Scientist: The target is a Bacillota protein of the single-strand binding protein family: MKLFMISGRIKDIRTRISATQRSFLNMHISSSDGASYEISISYEHVFDNRPLEVGDSVMAKGQIISHESEDASGEVHLSYEFIADHITRY

The starting minibinder is: MTPKEDKQIILRKLAAFLYPFIKDLFDAVPSADDPKGVRDLAIHLLNIAKAIENGDPVDDLIRQVEEYGAGDIDPNAKLAAKPVVNVLRQ

Modelled complex:
């Protein structure tokens, strides 16, 4: 199990709906040290009474989910998904 | 609001965010083994959270976490150390 905790400023927010009809926020977060993160959080874990907006400073934690795929040549590709279970604006 | 008051609010939010993440770190490590020092990271973060709540200086604790995160440690530990330093030094 891989854990993450990140902080930064929201650069982009997109809503998506999963195949199971759950709503997610997908966010691009840019840290002050230049690192960038693409994270997803279920809408049910967003507790603020004002929606998160581009420009907000946030901290988020959760799990990194890895996905393996094998292409036609047999080469294995890894991709990572950052699934947050808690986010807070600061 | 003064810049000092804003910093205190940010520090308190960080401390509140650290405790559940520290629990995640302890839960992720088998009780009998800590081969990459994940429990050590959790202890470093706990010391920072306690210092924040007590109003104690955090500069040396930040430096310790930064030095620890630069070592050959568990990837989960590396992912957490940098964001804590970034928030504390804003």
């Amino acid at each position: 199990m891989k854990l993450f905790m990140i902080s930064g400023r929201i650069k982009d927010i997109r809503t998506r709906i999963s195949a199971t009809q759950r709503s997610f926020l997908n966010m691009h977060i840019s840290s002050s040290d230049g690192a960038s993160y693409e994270i997803s959080i279920s809408y049910e874990h967003v507790f603020d009474n004002r929606p998160l907006e581009v420009g907000d400073s946030v901290m988020a934690k959760g799990q990194i989910i890895s996905h393996e795929s094998e292409d036609a040549s047999g080469e294995v590709h890894l991709s990572y998904e950052f699934i947050a279970d808690h986010i807070t604006r600061y | 609001m003064t810049p000092k008051e804003d910093k205190q609010i940010i520090l308190r939010k960080l401390a509140a965010f650290l405790y559940p993440f520290i629990k995640d770190l302890f839960d992720a490590v088998p009780s009998a083994d800590d081969p990459k020092g994940v429990r050590d990271l959790a202890i470093h973060l706990l010391n920072i959270a306690k210092a924040i709540e007590n109003g104690d200086p955090v500069d040396d604790l930040i430096r310790q976490v930064e030095e620890y995160g630069a070592g050959d440690i568990d990837p989960n530990a590396k992912l957490a150390a940098k964001p804590v330093v970034n928030v504390l030094r804003q």

All structures and binding outcomes here are computed rather than measured.

How would you describe the impact of the binder mutation P20K?

Colleague: Positive, according to the prediction. In the binder's first helix, P20 rests against target K61. Lysine keeps that contact and also reaches target H86. Binder V87 gains a contact with target Y90, while binder K13 loses one. The longer reach may help, as may removing a proline from a helix. P20K joins the parent sequence, the best design so far, on which the next candidate is built.

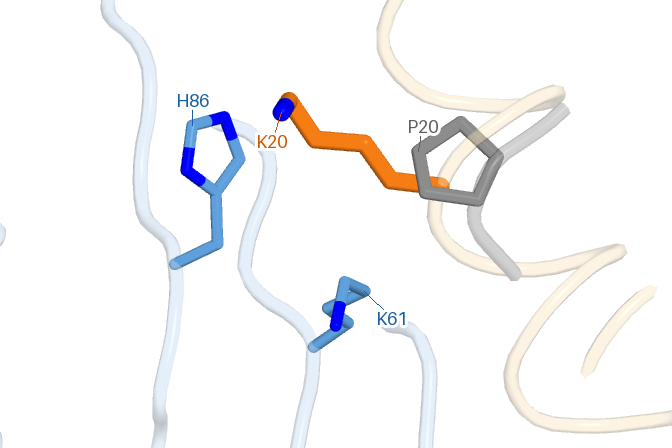
P20K beside target K61 and H86, with the old side chain gray, the new one orange and target residues blue. Here and below, any dashes link polar atoms that lie close in one sampled model; the description keeps to bonds found in a majority of the models.

Scientist: Should F21I/N86S/V87R go into affinity maturation?

Colleague: No; it is predicted to undermine binding severely. In the parent, binder F21 lies against target F4, M5 and K61. On the binder's fourth helix, N86 hydrogen-bonds to target S31 and S32, and V87 touches target M59 and Y90. The candidate has no reliable bound structure, and the blame cannot be divided among its mutations.

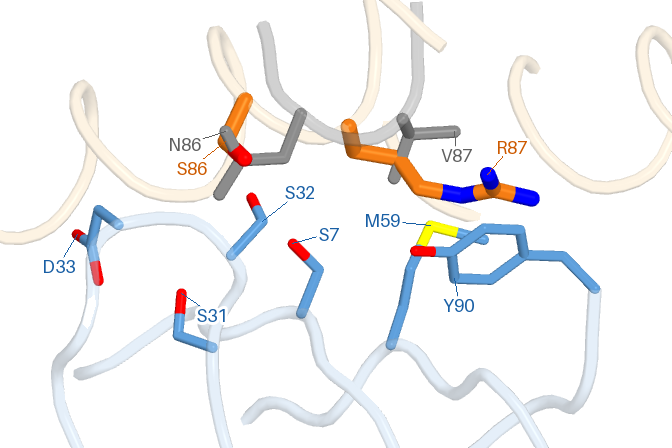
V87R and N86S overlaid on the parent's pose, with target S7, S31, S32, D33, M59 and Y90.

Scientist: Would F21E/N76E/V87W help or hurt the interaction?

Colleague: Hurt, and badly, in a prediction that leaves the binder's placement uncertain. Binder N76 only grazes target K2, whereas binder F21 and V87 make nonpolar contacts. Charge at 21 or bulk at 87 could disrupt those, but neither is tried alone.

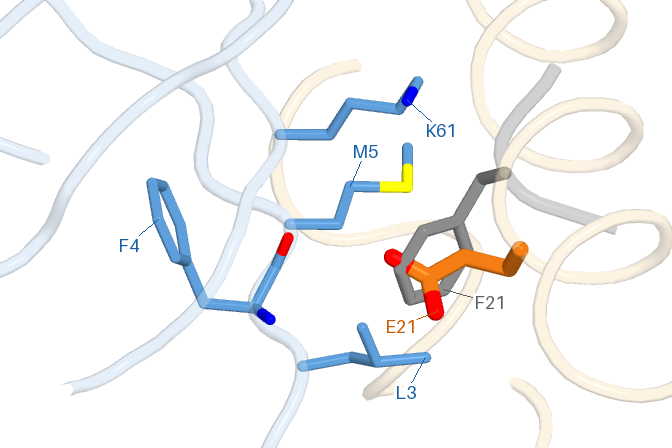
F21E overlaid on the parent's pose, with target L3, F4, M5 and K61.

Scientist: Compared with the parent sequence, does the F17V version have improved binding?

Colleague: No, predicted binding declines sharply, and no convincing complex emerges. From the binder's first helix, F17 spreads across target M5, M59, A60, K61, H86 and T88, all in strands. Valine is also hydrophobic, but is probably too small to cover that surface, and it suits helices less well.

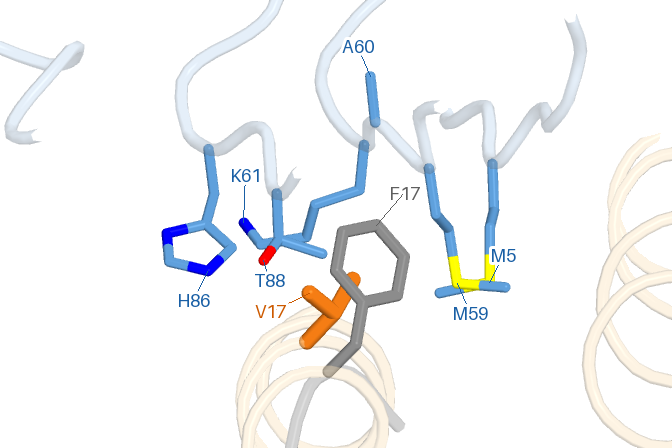
F17V with target M5, M59, A60, K61, H86 and T88.

Scientist: Does D24L make this a better binder?

Colleague: No, it is expected to be a much worse one, with no dependable docking position. Binder D24, on the first helix, touches target L3 and forms a salt bridge with target K61, although the target's negative D85 is nearby. Leucine removes the charge, so losing the bridge seems to outweigh any relief from repulsion.

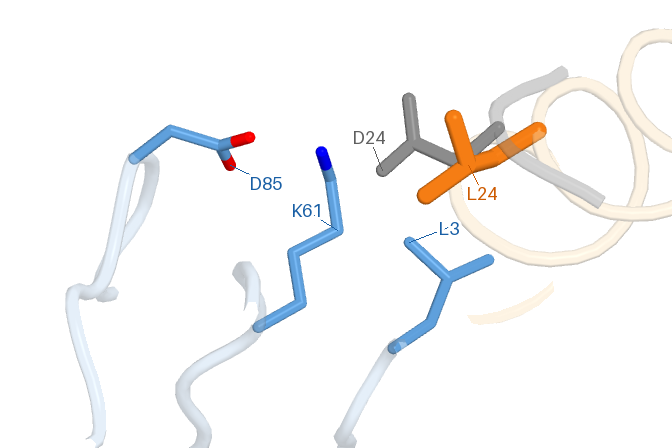
D24L with target L3, K61 and D85.

Scientist: Consider F17Q/D24E/N76Q. Does it raise, lower or preserve binding?

Colleague: It lowers predicted binding greatly. On the binder, position 24 stays acidic and position 76 has little contact to lose, but the broadly packed F17 ring becomes a polar amide. That is a plausible cause, though the mutations come together and their new contacts cannot be read with confidence.

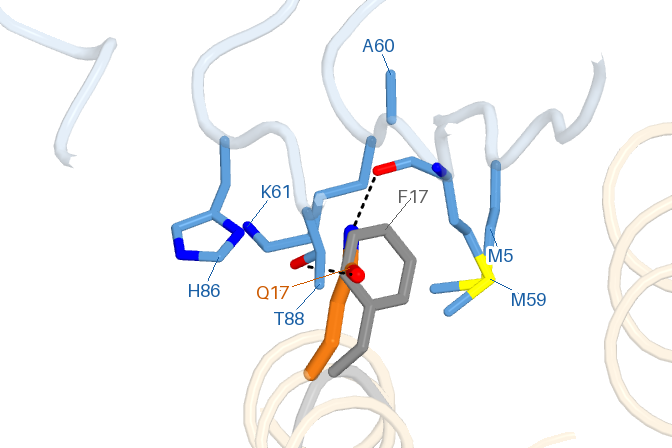
F17Q with target M5, M59, A60, K61, H86 and T88.

Scientist: How would you describe the impact of I10Y?

Colleague: Negative, by the prediction. Binder I10, early in the first helix, nestles against Y90 at the target's end. A larger tyrosine with a polar tip may fit poorly there, but the modelled complex is too uncertain to show it.

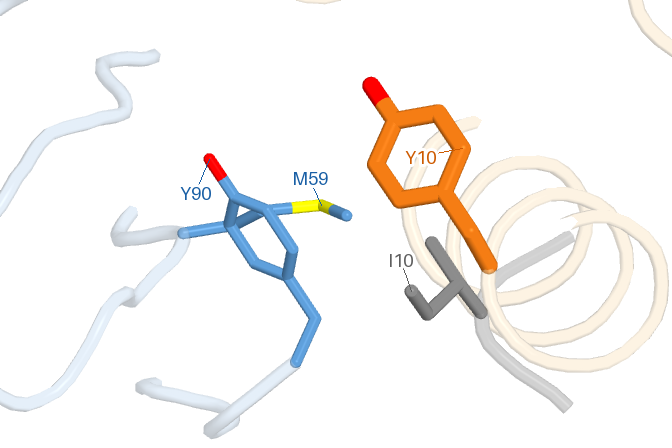
I10Y with target M59 and Y90.

Scientist: Should L25F go into affinity maturation?

Colleague: No; it appears to undermine computed binding heavily. Binder L25, further along the first helix, meets target L3. The candidate cannot be placed reliably, but since phenylalanine is also nonpolar, size or shape is the likely problem.

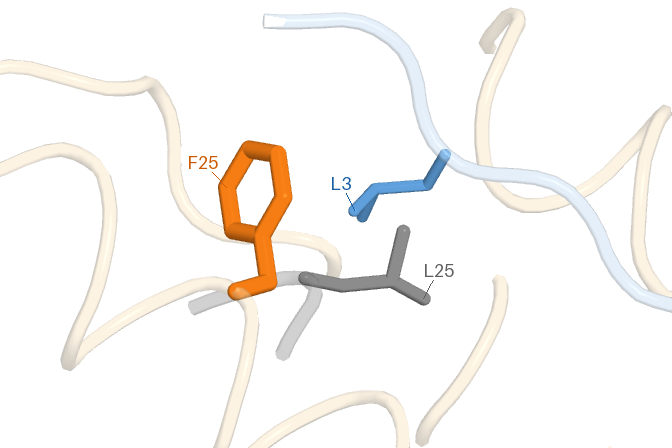
L25F with target L3.

Scientist: Would D24Q help or hurt?

Colleague: It is predicted to hurt, though less than D24L, and its bound arrangement is unclear. Glutamine can form hydrogen bonds, which may soften the loss, but like leucine it cannot make the salt bridge to target K61. Both results suggest that the negative charge matters.

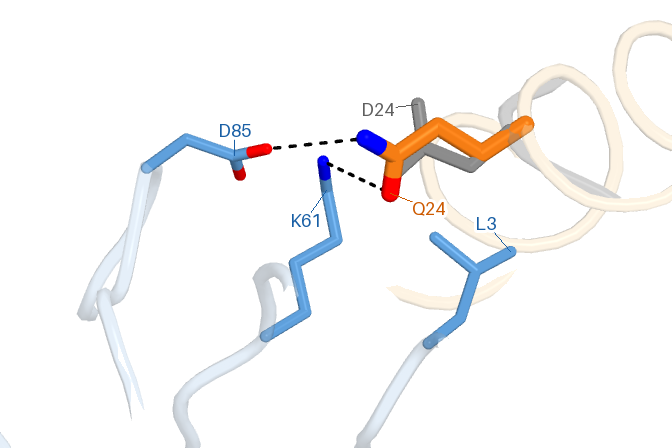
D24Q with target L3, K61 and D85.

Scientist: Does L18Q improve binding over the parent sequence?

Colleague: No, modelled binding falls steeply, leaving no trustworthy complex. Binder L18 in the first helix sits against target M5, as do binder F17 and F21. A polar amide in that hydrophobic cluster would probably shed water without finding replacement hydrogen bonds.

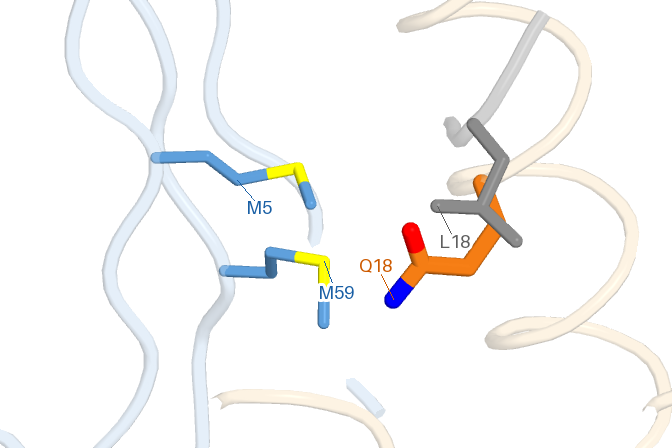
L18Q with target M5 and M59.

Scientist: Does V84T make this a better binder?

Colleague: No, a far worse one in the prediction, with its contacts unresolved. Binder V84 meets target M5 from the fourth helix. Threonine has nearly the same shape but swaps a methyl for a hydroxyl, which suggests that this contact needs to stay nonpolar.

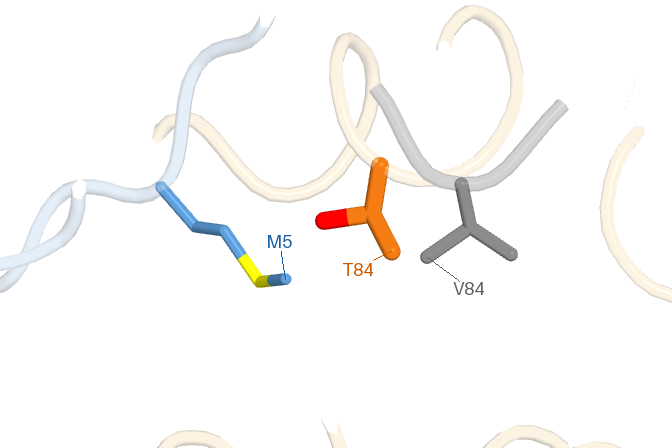
V84T with target M5.

Scientist: Consider L14V/F17V/V87D. Does it raise, lower or preserve binding?

Colleague: It lowers computed binding drastically, and no credible placement remains. In the parent, binder L14 only brushes target M5 and M59, while binder V87 contacts target M59 and Y90, where a charge may be unwelcome. F17V is already very damaging alone, so the other mutations' effects are unknown.

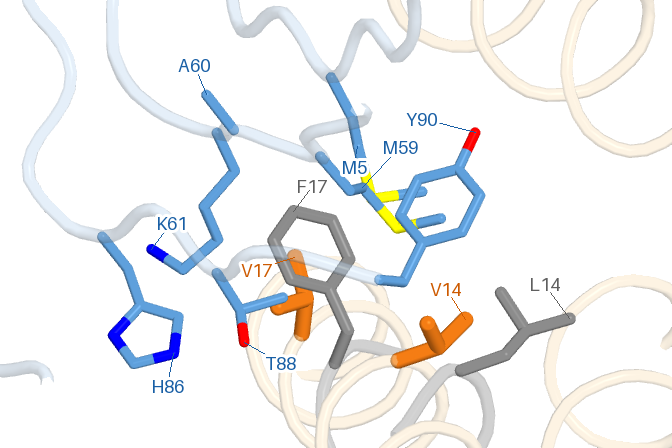
F17V and L14V with target M5, M59, A60, K61, H86, T88 and Y90.

Scientist: What is the impact of N86T?

Colleague: Negative, as modelled. Binder N86 hydrogen-bonds to target S31 and S32. Threonine loses those bonds and merely skims target S7, S32 and D33, while binder Q90 stops packing against target Y90. The shorter, branched side chain probably cannot reach the amide's partners.

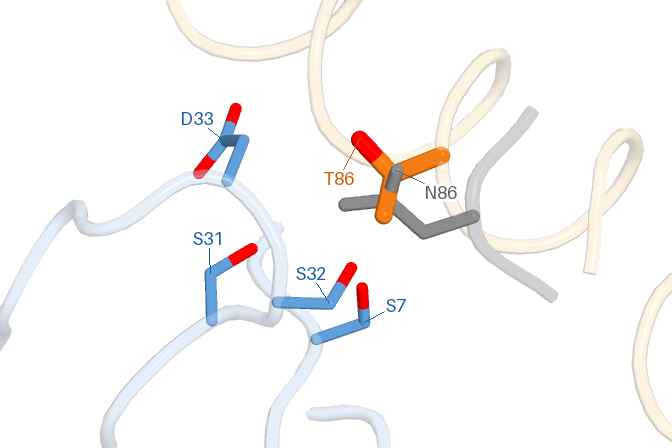
N86T with target S7, S31, S32 and D33.

Scientist: Should P83S go into affinity maturation?

Colleague: Yes; it is predicted to boost binding greatly. Binder P83, in the fourth helix, lies along target M5, I6 and S7, and its backbone hydrogen-bonds to S7. Serine keeps all that and adds hydrogen bonds to the target backbone at M5 and S7. A small hydroxyl seems well suited to this strand's available backbone groups.

Elsewhere, binder T2 gains a hydrogen bond to target D56, binder E5 meets target Y90 and binder L25 meets target M1, while binder V87 leaves target M59. The parent sequence now carries P20K/P83S.

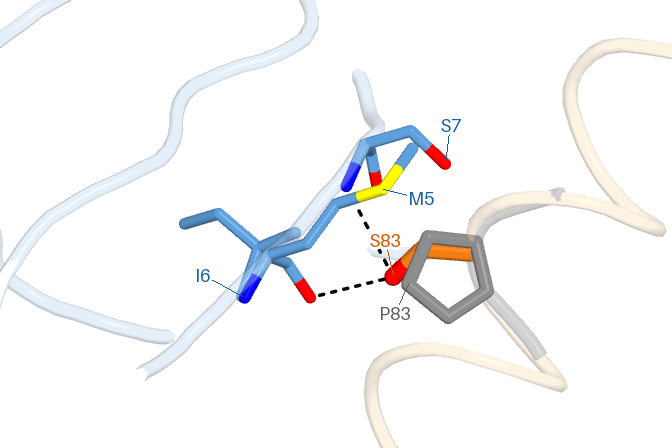
P83S with target M5, I6 and S7.

Scientist: Would K13A help or hurt?

Colleague: It is expected to hurt a great deal, and the binder's position becomes uncertain. Binder K13 reaches from the first helix to hydrogen-bond with the backbone of target R89. Alanine has neither the length nor the donor group, so an anchor is probably lost.

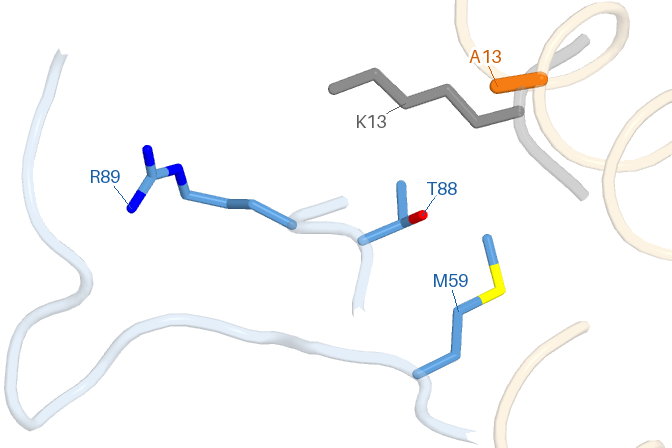
K13A overlaid on the parent's pose, with target M59, T88 and R89.

Scientist: Compared with the parent sequence, does D6R/I22V/L61I have improved binding?

Colleague: Yes, predicted binding improves. Binder positions 6 and 22 are in the first helix and 61 is in the third, and none steadily touches the target before or after. Binder K13, L25 and L41 gain contacts with target Y90, L3 and M1, respectively, while binder T2, E5 and D24 lose theirs with target D56, Y90 and L3. The effect may be indirect, but these shifts neither explain it nor single out a mutation. All three enter the parent sequence.

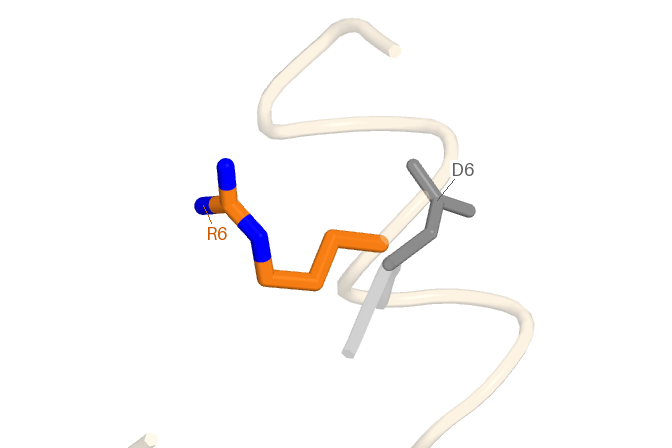
D6R, with no target residue close enough to draw.

Scientist: Does K20Q make this a better binder?

Colleague: No, it is predicted to be about the same. Binder K20 rests against target K61 and H86, which glutamine only grazes, and binder K13 loses its contact with target Y90. Positive charge at 20 thus seems dispensable, and the earlier gain may owe more to removing proline. The parent keeps K20.

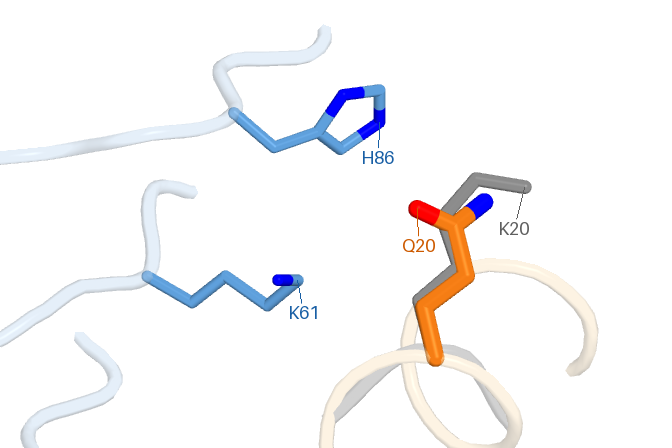
K20Q with target K61 and H86.

Scientist: Consider S83D. Does it raise, lower or preserve binding?

Colleague: It lowers modelled binding sharply. Aspartate still touches target I6 and S7 and hydrogen-bonds to S7, but loses target M5 and serine's bonds to the strand backbone. Binder V38, L41 and D74 also lose their contacts with target M1. A larger, charged group that cannot donate a hydrogen bond probably fits poorly here, so S83 stays.

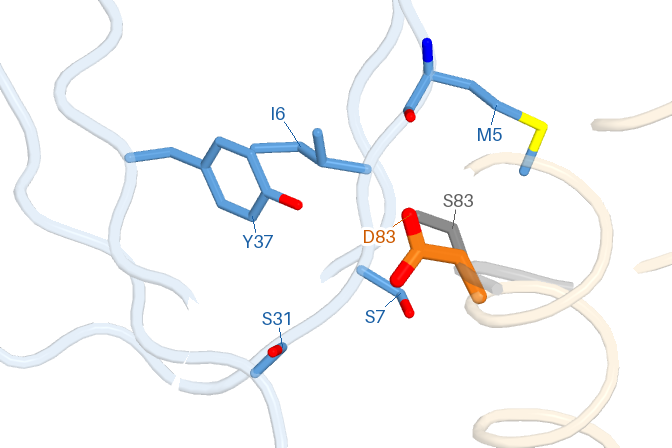
S83D with target M5, I6, S7, S31 and Y37.

Scientist: Which candidate is best overall?

Colleague: The one carrying D6R/P20K/I22V/L61I/P83S. It is predicted to bind far better than the start, and its interface is modelled with confidence.

Its sequence is: MTPKERKQIILRKLAAFLYKFVKDLFDAVPSADDPKGVRDLAIHLLNIAKAIENGDPVDDIIRQVEEYGAGDIDPNAKLAAKSVVNVLRQ

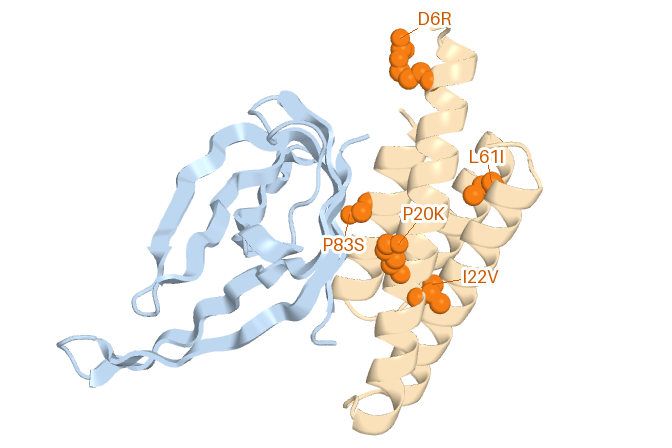
The whole final complex, with the target pale blue, the binder pale orange and side chains that differ from the start as orange spheres.

Scientist: What does this target want from a binder?

Colleague: The predictions favor hydrophobic cover over the target's strands around M5, supplied by the binder's first and fourth helices. That means a large ring at binder 17 and nonpolar side chains at 18 and 84. Binder F21 and V87 also make nonpolar contacts, though neither is varied alone. At the edges, binder I10 and L25 suit target Y90 and L3 better than the aromatic replacements tried.

They also favor well-placed polar groups on the binder: a small hydroxyl at 83 for the backbone of target M5 and S7, lysine at 13 for the backbone of target R89, aspartate at 24 for target K61, and asparagine at 86 for target S32 and a nearby serine. Binder position 20 accepts lysine or glutamine.

In the binder, the predictions argue against proline at 20 or 83, shrinking 13 or 17, polarity at 18 or 84, neutralizing 24, threonine at 86 and aspartate at 83.